A nanobody on the YprB ribonuclease H-like domain, one step at a time

The target is the YprB ribonuclease H-like domain-containing protein, and the binder is a nanobody, a single antibody domain that grips with three loops called CDRs. Structures and binding outcomes alike are computed here; nothing has been measured. Residues are numbered sequentially along each chain as shown.

Target sequence: MDIETTGFIGRSYPTVVGIAVDFPGDWFVEQLVGADITADAIRHVLEGVTTVYTFNGAGFDLPYLAWKPGVDLRRSLDHRDLMQWCRRAGLRGGLKRIEKSLGIQRSLPDVDGYDAVLLWQKYINEQSKDALDLLLEYNRADVENLYVLRNMLEGNHNWR
Starting design: QVQLQESGGGLVQAGGSLRLSCAASGTISSFSNTGWYRQAPGKEREFVATIFRGGNIFYADSVKGRFTISRDNAKNTVYLQMNSLKPEDTAVYYCAVGKYLFLYNPDLADYWGQGTQVTVSS

Predicted starting complex, target first:
């Protein structure tokens, strides 16, 4: 799971909630956007899920969602923070650096979190569907790479 | 290059039932997100139900317990079973598909059907 916001807790709101969901023999990313980001909608996307994986979600994503829209996933799900897992496995740096060290390819390598805020503003202020599409592909790229990273960490006994 | 065709609308008495179908043609993934919306005269288009790519389902509060969305991937068809119909359910019903999940925000839908009229008489 990875979220996009207009800023930090206090004077912002979530713009995208992206979740890679496992199914027997497949997986894909579901994304809630803007006004669709409700506590009830998040619970429905997570129906049947027992464990959620994040990168630094203990420090940001989970506390954020508990604040707005008011769903505390730490109470209902087992949480595994891949950033902490990577540190225990000797993998250092942010997600992009860890991806490079593991040979994980990244879609949209030139888009960052500041660009994500600007893309949302362009969608809202100019009604640009192209800006929204790019924001969603950026969030999807992060979520997909978290799914790949989780699988690599689980598949390697020395990193468990 | 997806075309959507709704069918199954009509006139029904209050308390009755209808089953809407949304048949997709063209290249559509069996894992696409599919939703139903409705628009009554003089009102904005409102969310009814979505079936997620993964099969999870989300309903608007106004239809919970009365309406059931389902999907037949072999036929590329999504259904809306509408039971216990009320005059307030009178609207044009639209189906939509998209690669992104869409609930109350229809802007994320990529393709729309032409709509089918549902009229519930008292």
């Amino acid at each position: 799971m990875d979220i996009e916001t207009t800023g930090f807790i206090g004077r912002s709101y979530p713009t995208v909630v992206g979740i890679a969901v496992d199914f027997p023999g497949d997986w894909f990313v579901e994304q809630l956007v803007g006004a669709d980001i409700t506590a009830d909608a998040i619970r429905h996307v997570l129906e049947g899920v027992t464990t959620v994986y994040t990168f630094n979600g203990a420090g940001f994503d989970l506390p954020y969602l508990a604040w707005k829209p008011g769903v505390d996933l730490r109470r209902s799900l087992d949480h595994r923070d891949l950033m902490q897992w990577c540190r225990r496995a000797g993998l250092r740096g942010g997600l992009k650096r860890i991806e490079k060290s593991l040979g994980i390819q990244r879609s949209l390598p030139d888009v960052d979190g500041y660009d994500a805020v600007l893309l949302w503003q362009k969608y809202i202020n100019e009604q640009s569907k192209d800006a929204l599409d790019l924001l969603l592909e950026y969030n999807r790229a992060d979520v997909e790479n978290l799914y790949v990273l989780r699988n690599m960490l689980e598949g390697n006994h020395n990193w468990r | 290059q997806v075309q959507l065709q709704e069918s199954g609308g009509g006139l029904v008495q209050a308390g009755g039932s209808l089953r809407l179908s949304c048949a997709a043609s063209g290249t559509i993934s069996s894992f696409s997100n599919t939703g139903w919306y409705r628009q009554a005269p003089g009102k904005e288009r409102e969310f009814v139900a979505t079936i997620f790519r993964g099969g999870n389902i989300f309903y608007a509060d106004s239809v919970k317990g009365r309406f059931t969305i389902s999907r037949d991937n072999a036929k590329n068809t999504v259904y809306l079973q509408m039971n216990s119909l009320k005059p307030e359910d009178t609207a044009v019903y639209y189906c939509a598909v998209g690669k992104y999940l869409f609930l109350y925000n229809p802007d994320l839908a990529d393709y729309w059907g032409q709509g089918t009229q549902v009229t519930v008489s008292s």

The starting design lies across a target strand running from Phe28 to Val33, with a helix on either side. CDR2 covers the first helix: Phe52 packs on target His44 and Val45, Phe58 packs on Asp40, Ala41 and His44, and the Asn56 side chain hydrogen-bonds to the backbone of His44 and Val45. Framework Lys64 forms a salt bridge with Asp40. Arg53 lies on target Phe28. CDR3 covers the rest: Tyr100 meets Leu136 and Glu137 on the second helix, Leu101 packs on Leu32, Leu108 packs on Val33 and Leu132, and the backbone of residues 103 to 105 hydrogen-bonds to Asp36.

Each step below makes two swaps in the current lead, the best design so far.

Q: Two CDR2 positions change together, Gly54Thr + Ile57Thr. What happens when one gains a side chain and the other turns polar?
A: The pair is predicted to boost binding, and it becomes the current lead. Gly54 only grazes the target, whereas Thr54 packs on target Phe23 and Phe28. Residue 57 lightly touches His44 either way. Ser32 also gains a hydrogen bond to Glu30. A likely reason is that a small side chain at 54 gives the two aromatics something to pack against, though the swaps are not separated.

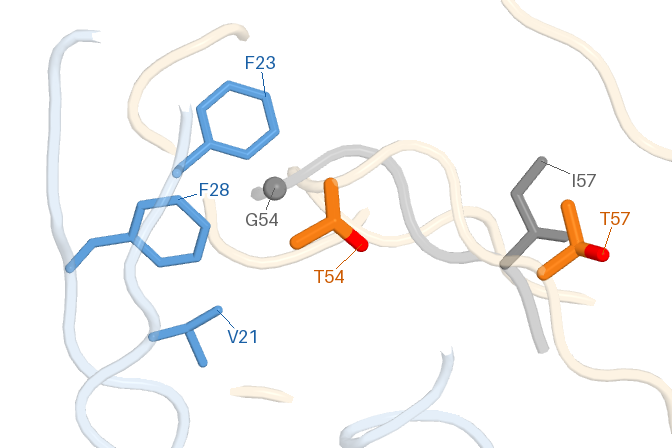
Gly54Thr + Ile57Thr beside target Val21, Phe23 and Phe28, with old side chains gray, new ones orange and target residues blue. Here and below, any dashes link polar atoms that lie close in one sampled model; the description keeps to bonds found in a majority of the models.

Q: Next come Ser32Lys in CDR1 and Leu101Ile in CDR3. Does a long positive chain help near target Glu30?
A: Predicted affinity decreases, so the lead stays as it was. Ser32 hydrogen-bonds to Glu30, but Lys32 bonds to the backbone of Val29 instead. Ile101 keeps Leu101's packing on Glu30, Gln31 and Leu32, while Phe52 loses its contact with His44. The lysine may be too long to keep serine's place at Glu30, but the pair leaves the blame open.

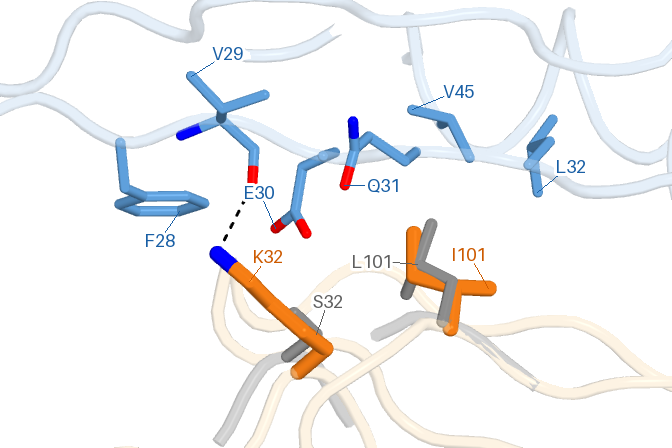
Ser32Lys + Leu101Ile near target Phe28, Val29, Glu30, Gln31, Leu32 and Val45.

Q: What if Phe58 in CDR2 gains a hydroxyl and Asp107 in CDR3 becomes a large aromatic, as Phe58Tyr + Asp107Trp?
A: This step is predicted to diminish binding, and the lead is kept. Tyr58 adds a hydrogen bond to Asp40 but gives up packing on Ala41. Trp107 gains a hydrogen bond to Tyr123, where Asp107 only brushes Tyr123 and Lys129. New polar bonds do not guarantee a gain; perhaps the added hydroxyl suits the greasy contact with Ala41 poorly.

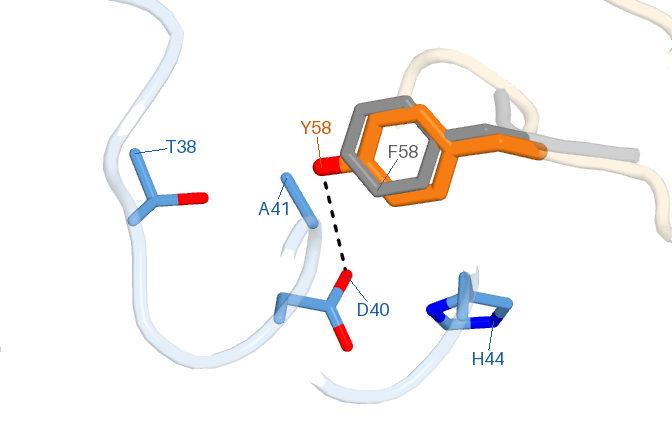
Phe58Tyr beside target Thr38, Asp40, Ala41 and His44.

Q: Thr57Ile + Tyr100Asp restores the original residue at 57 and puts a small acid on the second helix. Can an acid stand in for the tyrosine?
A: Predicted affinity decreases sharply, and the swaps are dropped. Tyr100 packs on target Leu136 in the lead; the variant's placement is too uncertain for its new contacts to be read. A short charged side chain is a poor substitute for an aromatic one against leucine, which may explain much of the loss, although Thr57Ile came along too.

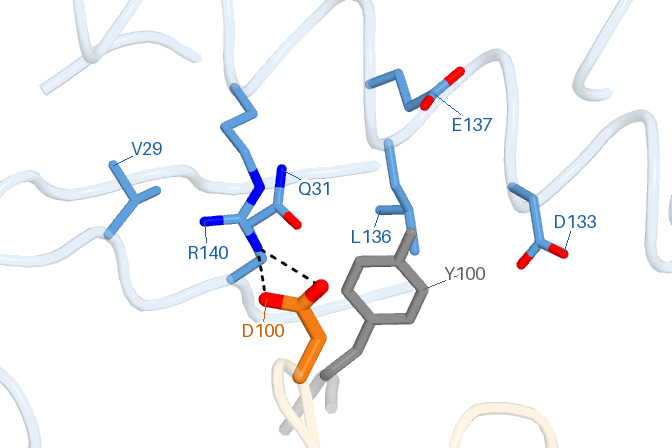
Tyr100Asp near target Val29, Gln31, Asp133, Leu136, Glu137 and Arg140.

Q: Phe52Tyr + Asp107Leu adds a hydroxyl in CDR2 and removes a charge in CDR3. Which matters more?
A: The pair is predicted to weaken binding by a large margin, so the lead is unchanged, and the step cannot say which swap is responsible. Tyr52 still packs on His44 and Val45, while Leu107 has no lasting contact. Elsewhere, Arg53 loses a salt bridge with Asp26 and Phe58 loses Ala41, despite a new salt bridge from Asp110 to Lys129. One inference is that a greasy residue suits position 107 less well than an acid, with target Lys129 close by.

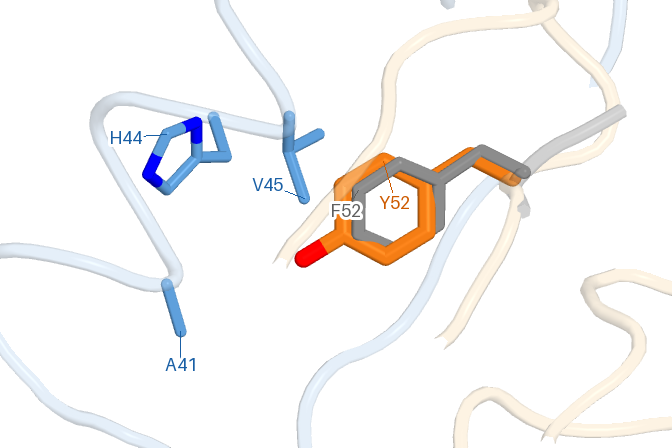
Phe52Tyr beside target Ala41, His44 and Val45.

Q: Now Tyr100Val + Asp107Glu. Can a smaller, greasy residue replace the tyrosine while position 107 stays acidic?
A: Yes, in the model: predicted affinity increases, and this pair carries forward. Val100 keeps the packing on Leu136 and adds Gln31, while Leu101 gains a backbone-to-backbone hydrogen bond with Gln31. Glu107 grazes Tyr123 and Lys129 much as Asp107 did. A compact greasy side chain plausibly suits Leu136, but credit belongs to the pair.

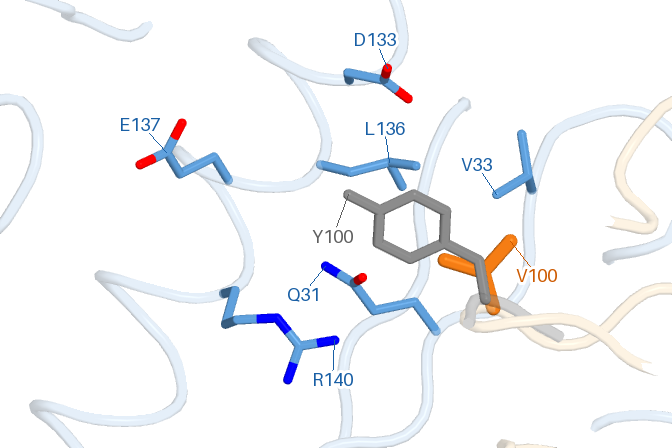
Tyr100Val near target Gln31, Val33, Asp133, Leu136, Glu137 and Arg140.

Q: Leu101Met + Tyr104Lys tests two CDR3 neighbors. Does either side chain's identity matter much?
A: Predicted binding barely moves, and the lead remains in place. Met101 keeps the leucine's contacts and its backbone bond with Gln31, and also reaches Val45. Residue 104 bonds to Asp36 through its own backbone, and Lys104 still does. Like-for-like greasy packing at 101 and a retained backbone bond at 104 would fit a neutral result.

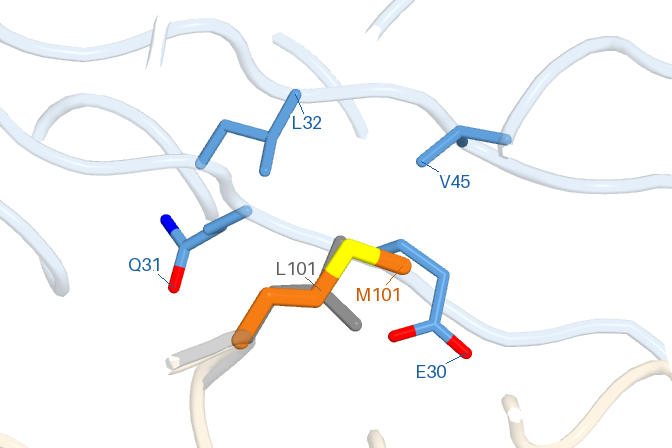
Leu101Met beside target Glu30, Gln31, Leu32 and Val45.

Q: With Ser32Asp + Val100Tyr, CDR1 gains an acid and the tyrosine returns at 100. Does the tyrosine's extra reach pay off?
A: No, the step is predicted to diminish binding and is not kept. Tyr100 gains a hydrogen bond to Asp133 and holds Leu136, but loses Gln31, and Leu101's backbone bond with Gln31 goes as well. Asp32 has no steady contact, where Ser32 bonded to Glu30. Two acids facing each other would tend to repel, one plausible part of the loss.

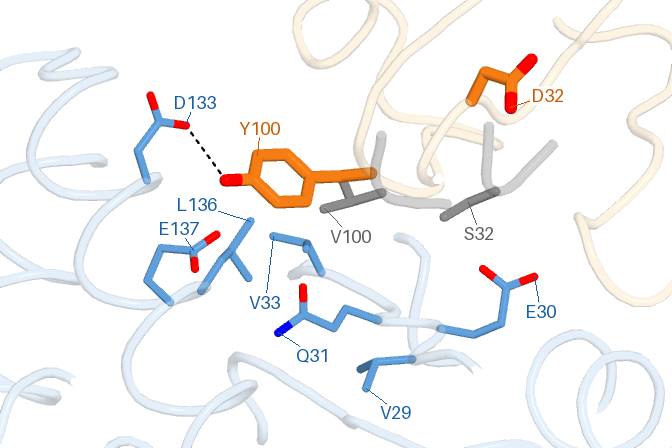
Ser32Asp + Val100Tyr near target Val29, Glu30, Gln31, Val33, Asp133, Leu136 and Glu137.

Q: Arg53Ile + Asn105Trp trades two polar residues for greasy ones. Is more greasy contact better?
A: Not here: predicted affinity decreases, and the lead stands. Ile53 packs on both Phe23 and Phe28, and Trp105 spreads over Val33, Gly34, Trp120 and Tyr123. But Asn105's backbone bond to Asp36 and its packing there are gone. Losing that link to a charged residue may outweigh the added greasy surface, though Arg53's charge is lost at the same time.

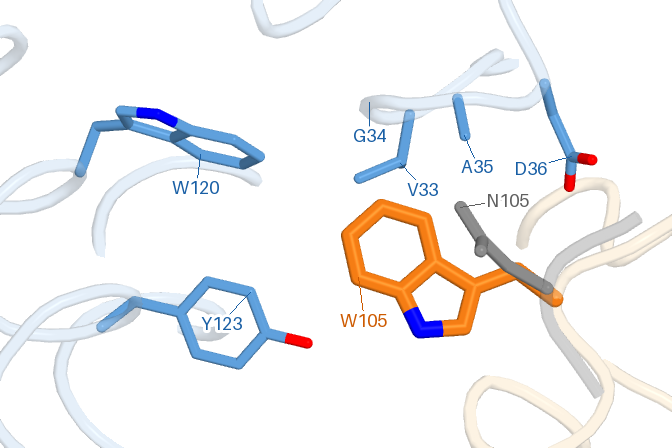
Asn105Trp near target Val33, Gly34, Ala35, Asp36, Trp120 and Tyr123.

Q: Asn56Ala + Tyr104Phe trims an amide in CDR2 and a hydroxyl in CDR3. How much can two small cuts cost?
A: A great deal, by prediction: binding falls far below the lead, which is retained. The Asn56 side chain hydrogen-bonds to the backbone of His44 and Glu47; Ala56 cannot, and merely grazes them. Phe104 keeps the backbone bond to Asp36. The lost amide is the likelier cause, but the swaps were not tried apart.

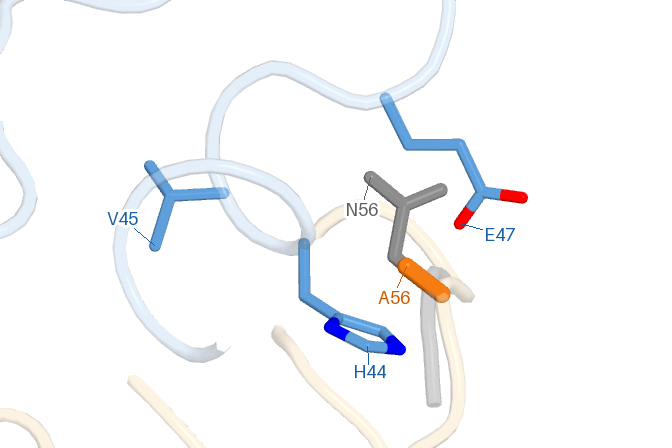
Asn56Ala beside target His44, Val45 and Glu47.

Q: Thr54Asp + Asn105Ser keeps both residues small and polar. Is that enough?
A: Predicted affinity drops heavily, so neither swap is adopted. Asp54 still packs on Phe23 and Phe28, and Ser105 keeps its backbone bond to Asp36 but not its packing there. Asn56 also loses its bond to the backbone of His44. A negative charge against two aromatics is a plausible handicap, one that contact lists alone would miss.

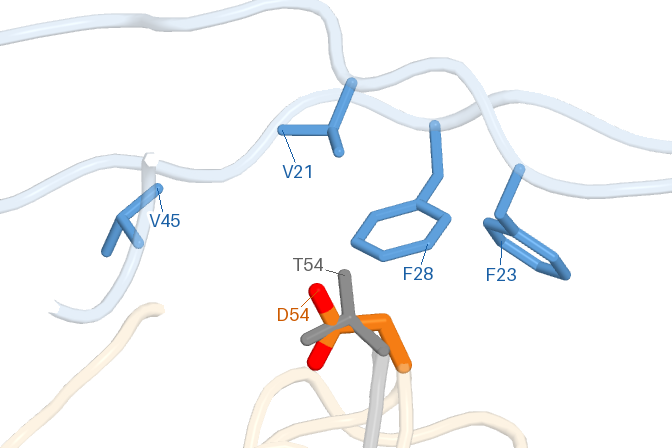
Thr54Asp near target Val21, Phe23, Phe28 and Val45.

Q: Thr54Trp + Phe58Thr moves the bulk from one CDR2 position to another. Is the exchange even?
A: It is predicted to diminish binding severely, and the lead holds. Trp54 packs on Phe23, Phe28, Glu30 and Val45, and Arg53 gains a salt bridge with Glu30. Thr58, however, touches only His44, losing Asp40 and Ala41. A small side chain probably cannot replace the phenylalanine's broad greasy face, whatever Trp54 contributes.

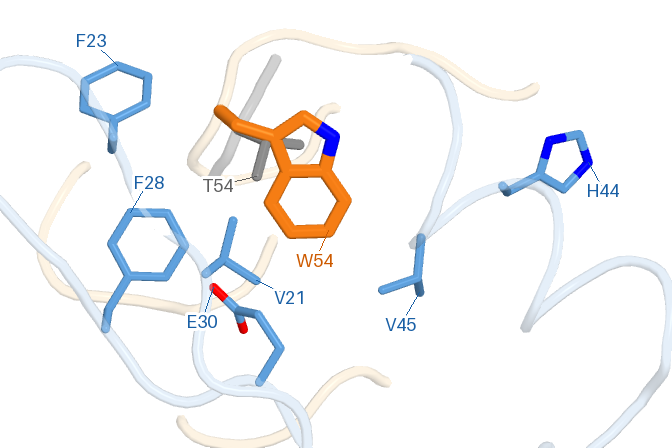
Thr54Trp near target Val21, Phe23, Phe28, Glu30, His44 and Val45.

Q: Ser32Asn + Thr57Glu makes two polar swaps at the edges. Do they register?
A: Hardly: predicted binding is about level with the lead, which is not replaced. Asn32 loses the hydrogen bond to Glu30, and Glu57 just touches His44, as Thr57 did. Thr54 picks up packing on Val21. Perhaps the bond from residue 32 is worth little, or a gain elsewhere hides its loss.

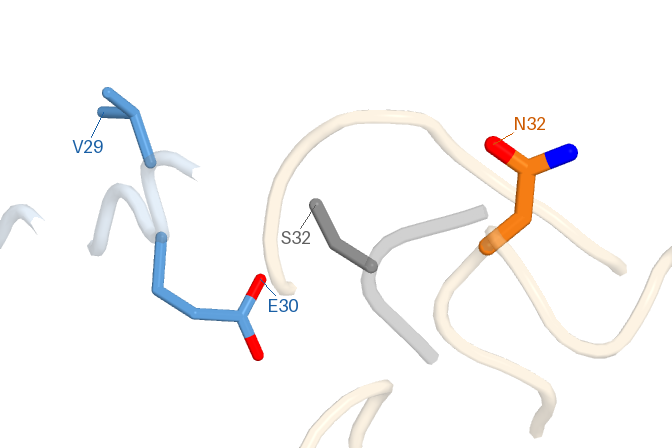
Ser32Asn beside target Val29 and Glu30.

Q: Leu103Arg + Leu108Ser replaces two CDR3 leucines with polar residues. Can this part of the loop take them?
A: The model expects a large loss of affinity, and the leucines stay. In the lead, Leu103 packs on Asp36 and bonds to it through its backbone, while Leu108 packs on Val33. The variant has no reliably placed contacts to compare. Removing two greasy side chains at once is a reasonable explanation, without showing which counts more.

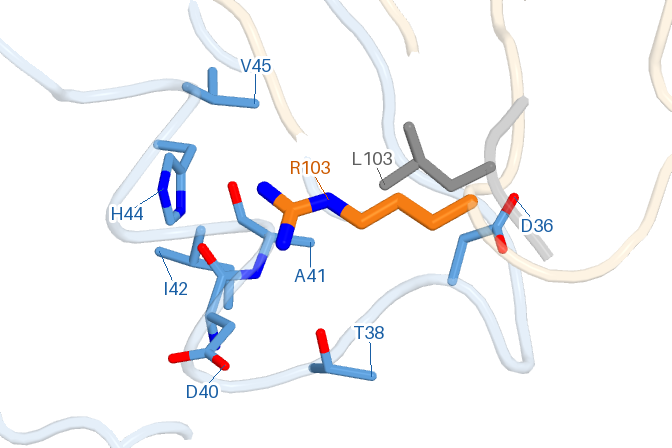
Leu103Arg, laid onto the earlier design's pose, near target Asp36, Thr38, Asp40, Ala41, Ile42, His44 and Val45.

Q: Asn105Asp + Leu108Ile is gentler, with close relatives at both positions. Does it pass?
A: Predicted affinity decreases, and the lead is left alone. Ile108 still packs on Val33. Asp105 keeps its backbone bond to Asp36 but loses the packing. An acid set beside the target's own acid should be repelled, which makes Asn105Asp the natural suspect, though not a proven one.

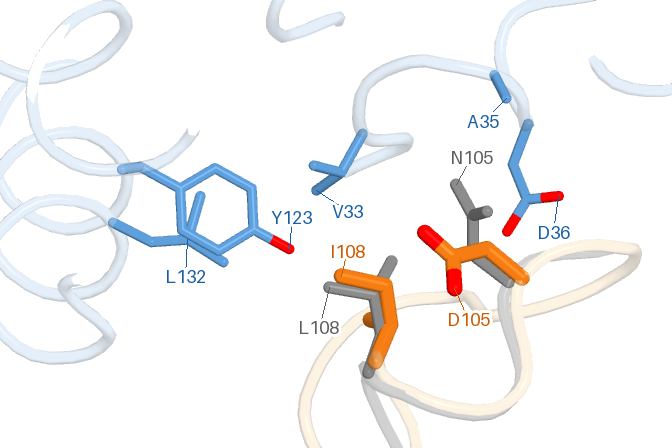
Asn105Asp + Leu108Ile near target Val33, Ala35, Asp36, Tyr123 and Leu132.

Q: Asn33Ala + Leu101Ile brings isoleucine back at 101, this time with a trimmed CDR1 residue. Does the new company change the result?
A: This pair is predicted to boost binding, and it becomes the current lead. Residue 33 has no steady target contact before or after. Ile101 keeps the leucine's contacts and adds Val45, and Arg53 gains a backbone hydrogen bond to Glu30. Isoleucine's greasy bulk seems at home here, yet the earlier loss alongside Ser32Lys shows that partners and background matter.

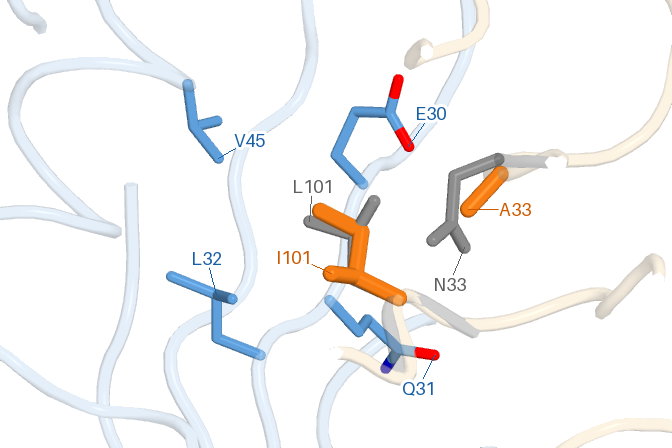
Asn33Ala + Leu101Ile near target Glu30, Gln31, Leu32 and Val45.

Q: Thr54Pro + Phe58His changes two CDR2 contacts. Can histidine do the work of phenylalanine?
A: Predicted affinity decreases by a large amount, and the swaps are rejected. His58 hydrogen-bonds to and packs on His44 but loses Asp40 and Ala41. Pro54 packs on Phe23 in place of Val21 and Phe28. Arg53 also loses its backbone bond to Glu30. Histidine is more polar than phenylalanine, a plausible drawback beside Ala41, but Pro54 may share the blame.

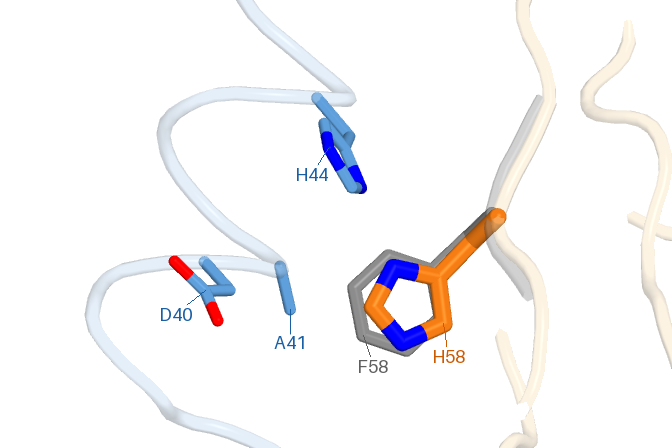
Phe58His beside target Asp40, Ala41 and His44.

The overall best is therefore the design that took on Asn33Ala + Leu101Ile, on top of Gly54Thr + Ile57Thr and Tyr100Val + Asp107Glu. Its predicted binding is far stronger than the starting design's, and the model places its interface with confidence.

Final design: QVQLQESGGGLVQAGGSLRLSCAASGTISSFSATGWYRQAPGKEREFVATIFRTGNTFYADSVKGRFTISRDNAKNTVYLQMNSLKPEDTAVYYCAVGKVIFLYNPELADYWGQGTQVTVSS

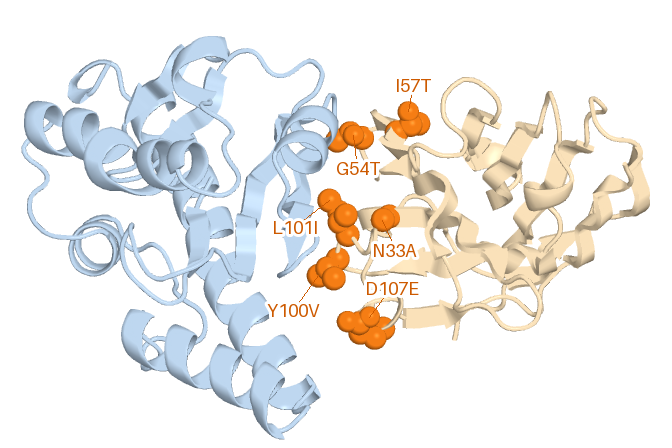
The whole final complex, with the target pale blue, the binder pale orange, and the side chains that differ from the start as orange spheres.

What does this target want from a binder? Along the first helix, the predictions favor phenylalanine at 58, where tyrosine, threonine and histidine all came with losses, and at 52, where the only alternative tried, tyrosine, did too. Position 56 seems to need a side chain that can hydrogen-bond to the target backbone, as asparagine does. At 54, beside Phe23 and Phe28, threonine is favored; acid, tryptophan and proline all arrived with large losses.

In CDR3, the strand and second helix favor greasy side chains. Valine does best at 100, against Leu136, and leucine, isoleucine or methionine can serve at 101. Leucines at 103 and 108 are worth keeping, and asparagine at 105, by Asp36, outlasted tryptophan, serine and aspartate. An acid looks best at 107, near Lys129. Positions 57 and 104 seem more forgiving, and at 32 small, uncharged residues look safer than charged ones.

The things to avoid are a negative charge near Glu30, Asp36 or Leu136, polar replacements for buried greasy residues, and the belief that more contacts always mean better binding. Because every step paired two swaps, these remain leanings of the predictions, and testing the swaps singly would sharpen them.